# Designing a minibinder for a Sarcina acyl-CoA thioesterase

The target was an acyl-CoA thioesterase from an unclassified Sarcina.

Target sequence: MIEEEMMLKETVIQKANAFSAYNHIEMTVVKKDYAEVRLELVPESMNFRGTVHGGAYFTMADMCSGIVCRTDGRSYATQHASVEYLRAADGGVLTGRGRVIHRGRTSCVVEVRITTEEDKLVFIGTFQFACIGDKTKMVLPH

Starting binder: SRQERLEAAAEEAVELAEEEAEESGREYVSANLFRVEEGLYMMVFIDEFNGPTVYTIRLDDDDEEQ

Computed backbone of the complex, before any changes:
């Protein structure tokens, strides 16, 4: 009874957290070797403690780093990520900033930092990518 | 013009992305075009689950004077 009620609440939270339409992440800047992402936090994106799920941080960083590594026009696959969850956030706008810190013939490493509107660091991650060729989804002008 | 070629390529990227989304059962909630550097652009589509799809557009042809 109590356990069953707690399991139902957890299931509802998991479905709500998997419903990304409430937590739409936007790319706001994309340049060579640099990108920014933005997420406006809404109540539906929070856990029962009233703070954002750590999965949202990772999703922002994964999207940002994946875009940044491709700014040289090549194809990539993720090889490794190392992340640190530093602070909870309970509202407002999160900004993720990704920068290429190493780009070689077959590899690319991107660092992503996520901050609040008050410039508090909530997440830092390092993402490693392998270049898998130049068969990108490319549209050439006629 | 260079602007016209960019717009045409972006429209083609939309068509390709829509075809890919239909094949995979996805819906895009945003599409944005970014200038990465001189002659290189990226069109970024984001679906309802924050899944990105990226197309690159290269305008490295010689129409700069025209």
């Amino acid at each position: 009874m109590i356990e069953e009620e707690m399991m139902l609440k957890e299931t509802v939270i998991q479905k709500a957290n998997a419903f990304s339409a409430y937590n739409h992440i936007e790319m706001t800047v994309v340049k060579k070797d640099y990108a920014e992402v933005r997420l406006e936090l809404v109540p539906e994106s929070m856990n029962f403690r009233g703070t954002v799920h750590g999965g949202a941080y990772f999703t922002m960083a994964d999207m940002c780093s994946g875009i940044v590594c491709r700014t040289d026009g090549r194809s990539y696959a993720t090889q490794h990520a190392s992340v640190e969850y530093l602070r909870a956030a309970d509202g407002g706008v999160l900004t993720g900033r990704g920068r290429v810190i190493h780009r070689g013939r077959t590899s690319c490493v991107v660092e992503v930092r996520i901050t609040t509107e008050e410039d508090k660091l909530v997440f830092i991650g390092t993402f490693q990518f392998a270049c898998i060729g130049d068969k990108t989804k490319m549209v050439l002008p006629h | 013009s260079r602007q016209e070629r960019l717009e045409a390529a972006a429209e083609e990227a939309v068509e390709l992305a829509e075809e890919e989304a239909e094949e995979s059962g996805r819906e895009y909630v945003s599409a944005n075009l970014f200038r990465v550097e001189e002659g290189l652009y990226m069109m970024v589509f984001i679906d309802e689950f924050n899944g990105p799809t990226v197309y690159t557009i290269r305008l490295d042809d010689d129409d700069e004077e025209q």

Every structure and outcome here was predicted by computation, not measured in a laboratory.

## The face of the binder's sheet

Trial 1 introduced F34W and F49Y into the binder, and predicted affinity was lower. F34 had rested against target M27, V29 and V30. Tryptophan kept these partners and added T28, but the pose moved. Since loop position 49 made no lasting contact either way, the larger ring at 34 was the likelier cause. The starting binder remained the working design.

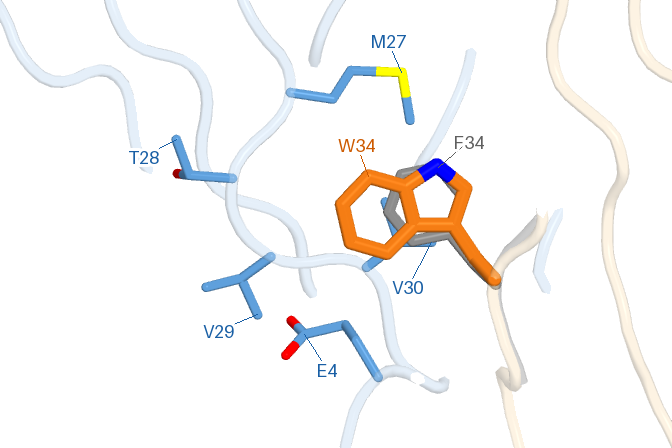
F34W beside target M27, T28, V29 and V30, with the old side chain gray, the new one orange and target residues blue. Dashes in these pictures mark polar contacts in a single prediction; the discussion ignores those that don't recur across predictions.

With I46W and N50L in trial 2, the modelled interaction got much weaker. I46 had lain against target H24 and M63, while N50 hydrogen-bonded to the backbone of target N23 and I25 and touched I25, T59 and M63. The variant could not be placed reliably. Crowding near M63 was one possible reason, and neither edit was kept.

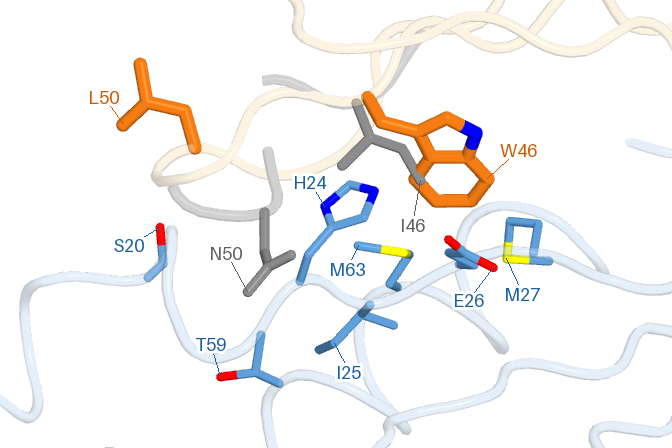
I46W and N50L on the earlier pose, near target H24, I25, T59 and M63.

Trial 3, N32K with P52F, was expected to give a stronger binder and became the working design. Where N32 had no steady partner, lysine formed a salt bridge with target E26 and a hydrogen bond to the M27 backbone. Proline had reached only target M63, whereas phenylalanine spread along that helix to G66, I67 and R70. Either the charge pairing or the broader nonpolar contact could have helped. The gain came despite the loss of binder N50's hydrogen bonds to the target backbone.

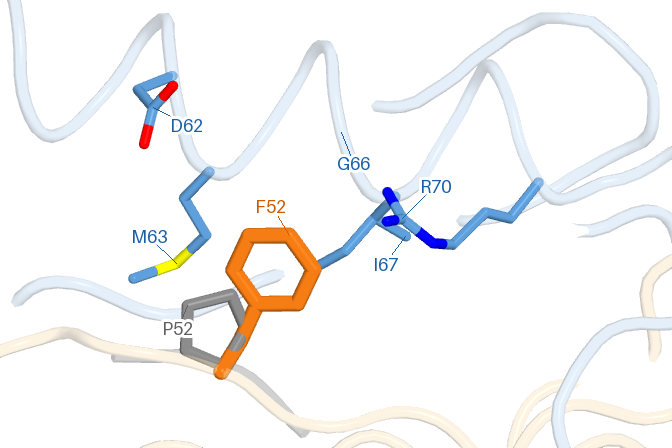
P52F beside target M63, G66, I67 and R70.

Predicted affinity was far lower after V36E and F52V in trial 4. V36 had nestled against target K31, K32 and T71, its backbone bonded to that of K32, and F52 had covered the target helix. No dependable pose emerged. Valine probably lacked the ring's reach, while glutamate may have been costly to bury.

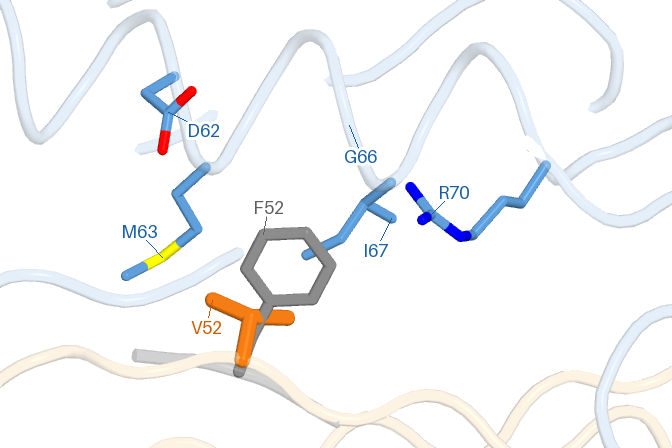
F52V on the earlier pose, near target M63, G66, I67 and R70.

## The binder's helix and first strand

Trial 5 tried R5K and E48R, which left predicted affinity about the same and were not kept. Lysine preserved arginine's contact with target P141. E48's backbone hydrogen bond to target N23 disappeared without replacement, suggesting that it had contributed little.

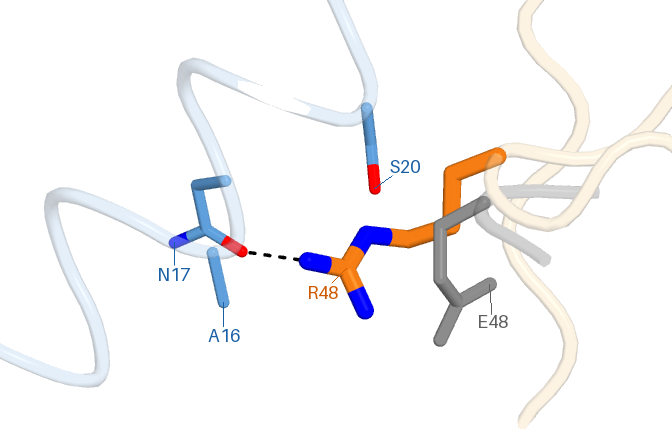
E48R near target A16, N17 and S20.

A13L and K32I, in trial 6, made the modelled interaction much weaker. A13 had only grazed target V139, while binder K32 had engaged target E26 and M27. The variant's placement was uncertain. Isoleucine could supply neither polar bond, but the starting binder had docked without them, so added bulk at 13 may also have mattered.

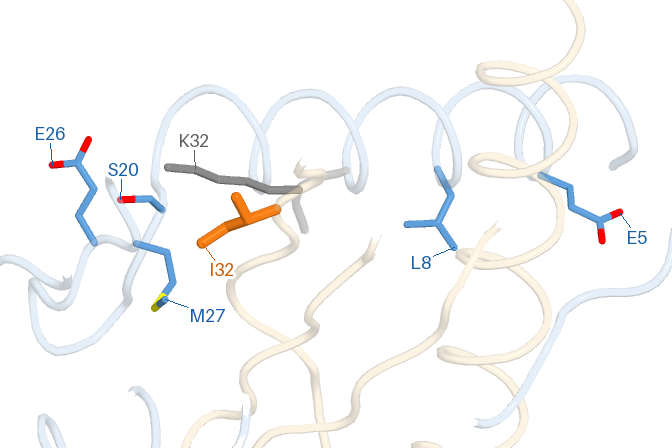
K32I near target S20, E26 and M27.

In trial 7, E12K and E20S brought no appreciable change in predicted affinity, and the working design stood. E12's contact with target V139 and E20's salt bridge with target K137 both vanished. These links appeared dispensable, as salt bridges exposed to water often are.

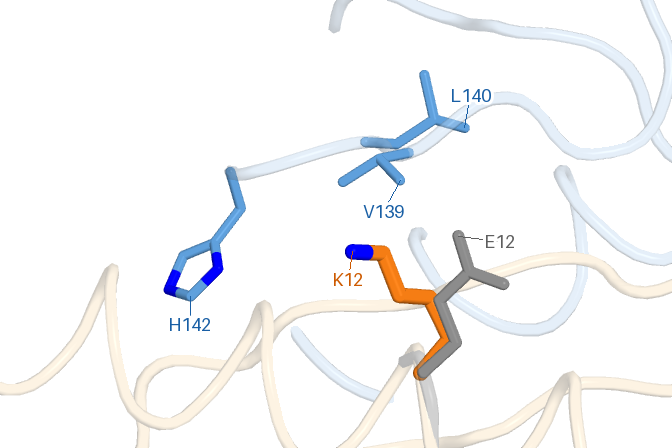
E12K near target V139, L140 and H142.

The F34E and V54A variant of trial 8 was expected to be a far weaker binder. It had no trustworthy pose. V54 had merely brushed target I67, R70, T136 and K137, whereas F34 had covered the nonpolar patch of target M27, V29 and V30. Offering that patch a carboxylate was probably the greater problem.

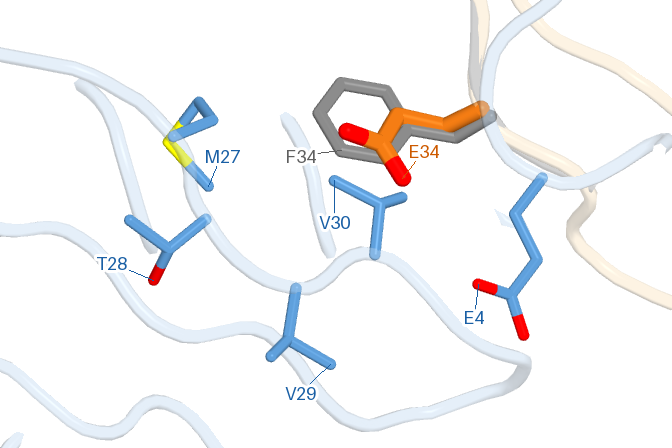
F34E on the earlier pose, beside target M27, V29 and V30.

Trial 9 combined E11L with S30E, and the modelled interaction got weaker. Position 11 gained only a faint touch on target K9. S30 had skimmed target A16, and glutamate instead leaned on and hydrogen-bonded to target H24. Binder I46 also met H24, and N50 recovered its bonds to the target backbone, but F34 lost target V29. The new polar bonds may not have repaid poorer packing at that patch.

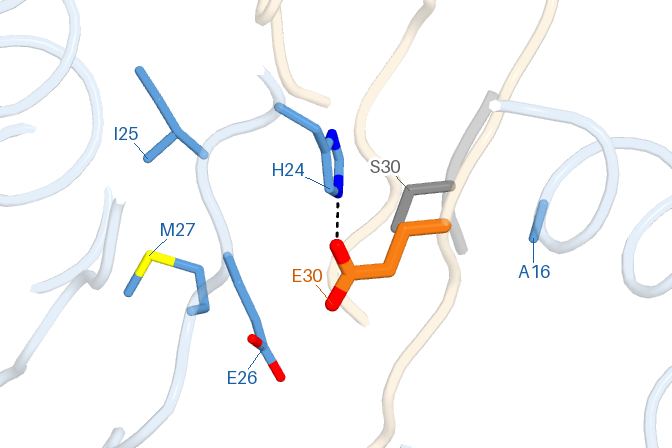
S30E near target A16, H24 and E26.

Predicted affinity was lower with L6D and Y28Q in trial 10. Neither residue at 6 held the target, and glutamine gave up Y28's glancing contact with target K15. The binder moved, separating R5 from target P141, and E20 and Y55 from target K137. Aspartate might have unsettled the binder's helix, but the edited residues' contacts did not explain the result.

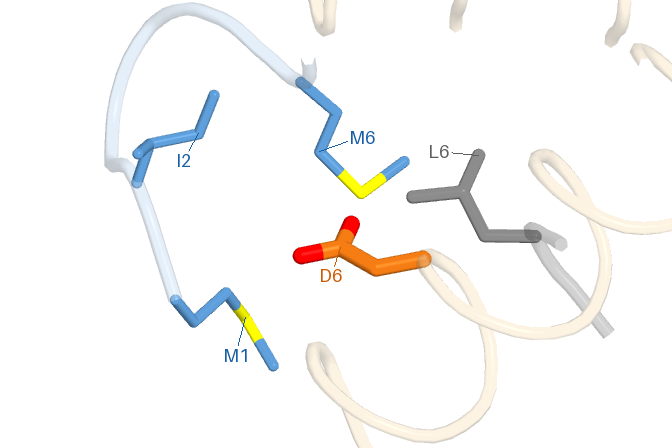
L6D near target M1, I2 and M6.

## The target's tail and the loop around G73

Trial 11 paired L16Y with T53I and gave a much weaker modelled interaction. Position 16 went from brushing target V139 to lying against M138. Position 53 traded packing on target K137 for marginal contacts with S75, I132 and K135. In the altered pose, binder T56 lost its backbone bond to target V139, L59 left target P141, and E20's salt bridge broke. Loosened pairing between the third strand and the target's tail was a plausible cause.

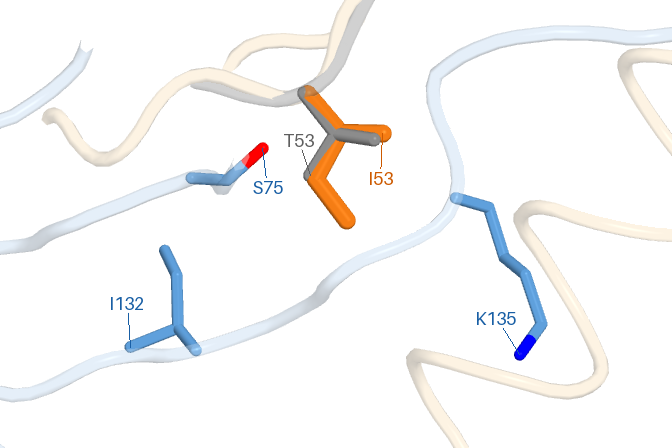
T53I near target S75, I132 and K135.

After L40M and Y55A in trial 12, predicted affinity was higher, and both edits entered the working design. L40 had hardly reached target T71, D72 and G73, whereas the flexible methionine settled on T71. Y55 had lain against target K137 and V139, but alanine met M138 as the pose changed. Binder L16 also met M138, and T56 exchanged its backbone bond with target K137 for one with M138. R5 and E12 lost their tail contacts. Removing the ring may have let the tail seat better, though neither edit was tested alone.

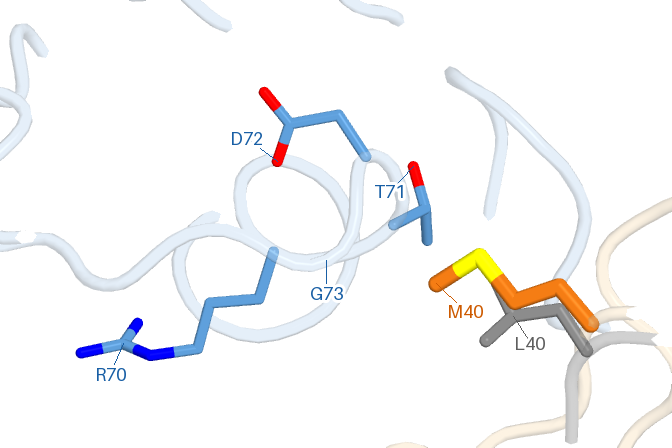
L40M beside target R70, T71, D72 and G73.

E4A and T53D left the modelled interaction essentially unchanged in trial 13 and were set aside. Neither position held the target before or after, which probably explained the tolerance. Binder L16 slipped off target M138 at no evident cost.

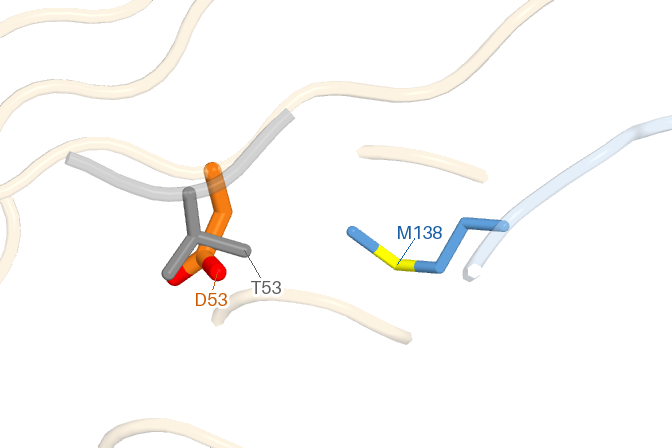
T53D near target M138.

## The aromatic contacts and their surroundings

Trial 14, with F52T and R58M, was expected to yield a far weaker binder. Threonine retained none of F52's packing on target M63, G66, I67 and R70. Position 58 went from grazing target D72 and G73 to resting on G73 and pairing backbones with M138, which binder I57 also touched. As the binder shifted, N50 left target I25 and T59, and T56 lost its bond to M138. The new contacts apparently could not replace the missing ring.

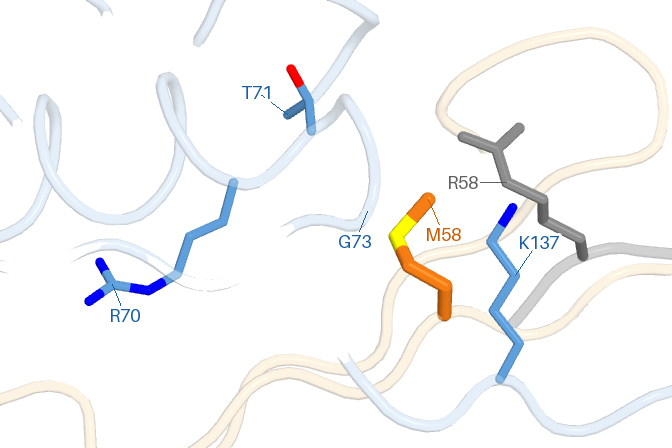
R58M near target R70, T71, G73 and K137.

Predicted affinity was much lower with F34V and E65A in trial 15. Valine kept target V30 but lost M27 and V29, while position 65 stayed out of contact. Binder K32 and V44 gained packing on target M27, and M40 on target D72, without rescuing the design. Position 34 thus seemed to need the proper size as well as nonpolar character.

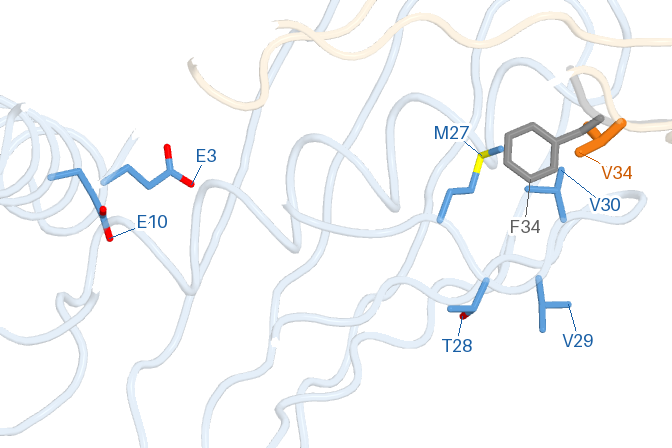
F34V beside target M27, T28, V29 and V30.

Trial 16 made Y28L and R58Y, and predicted affinity held about level, so the working design stayed. Position 28 swapped a light touch on target K15 for one on N17, and position 58 brushed target G73 and L140 instead of D72 and G73. Binder L16 and T56 lost their links to target M138, suggesting that neither link was essential.

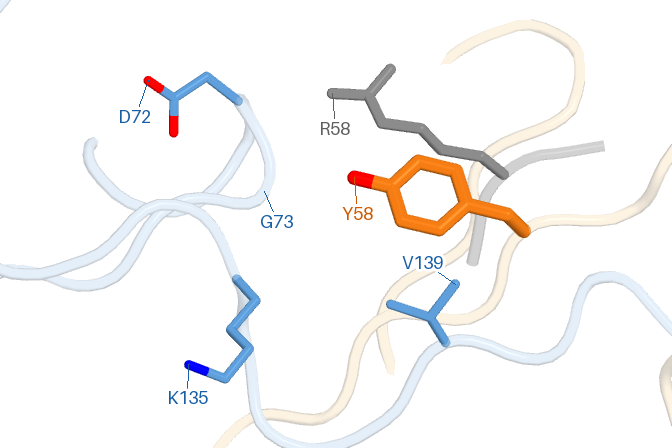
R58Y near target D72, G73, K135 and V139.

## The whole interface

The best design came from trial 12 and carried N32K, L40M, P52F and Y55A. Its interface was modelled with confidence, and its predicted affinity was far higher than the starting binder's.

Final binder: SRQERLEAAAEEAVELAEEEAEESGREYVSAKLFRVEEGMYMMVFIDEFNGFTVATIRLDDDDEEQ

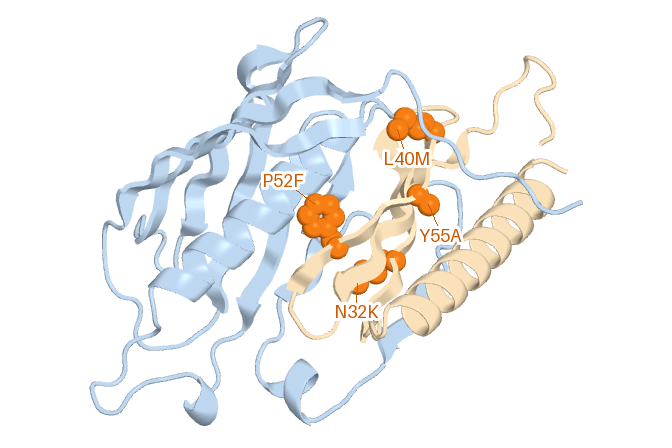
The final complex, with the target pale blue, the binder pale orange and side chains that differ from the start as orange spheres.

The predictions favored a largely nonpolar sheet with phenylalanine at binder position 34, over target M27, V29 and V30, and at 52, along the target helix from M63 to R70. Binder V36, M40, M42, V44 and I46 extended the packing along that helix. Complementary charges accompanied it, with binder K32 facing target E26 and binder E37 facing target K32. At the target's tail, the favored design had a small residue at binder position 55 and backbone pairing through T56.

Charge changes at binder positions 4, 12, 20 and 48 mattered little. Because edits came in pairs, individual preferences remained inferences, but the predictions argued against shrinking F52, against making F34 larger, smaller or charged, and against an acid at 36 or a nonpolar residue at 32. They also cautioned against added bulk at 13, 16 and 46, and against gaining peripheral hydrogen bonds at the expense of aromatic packing.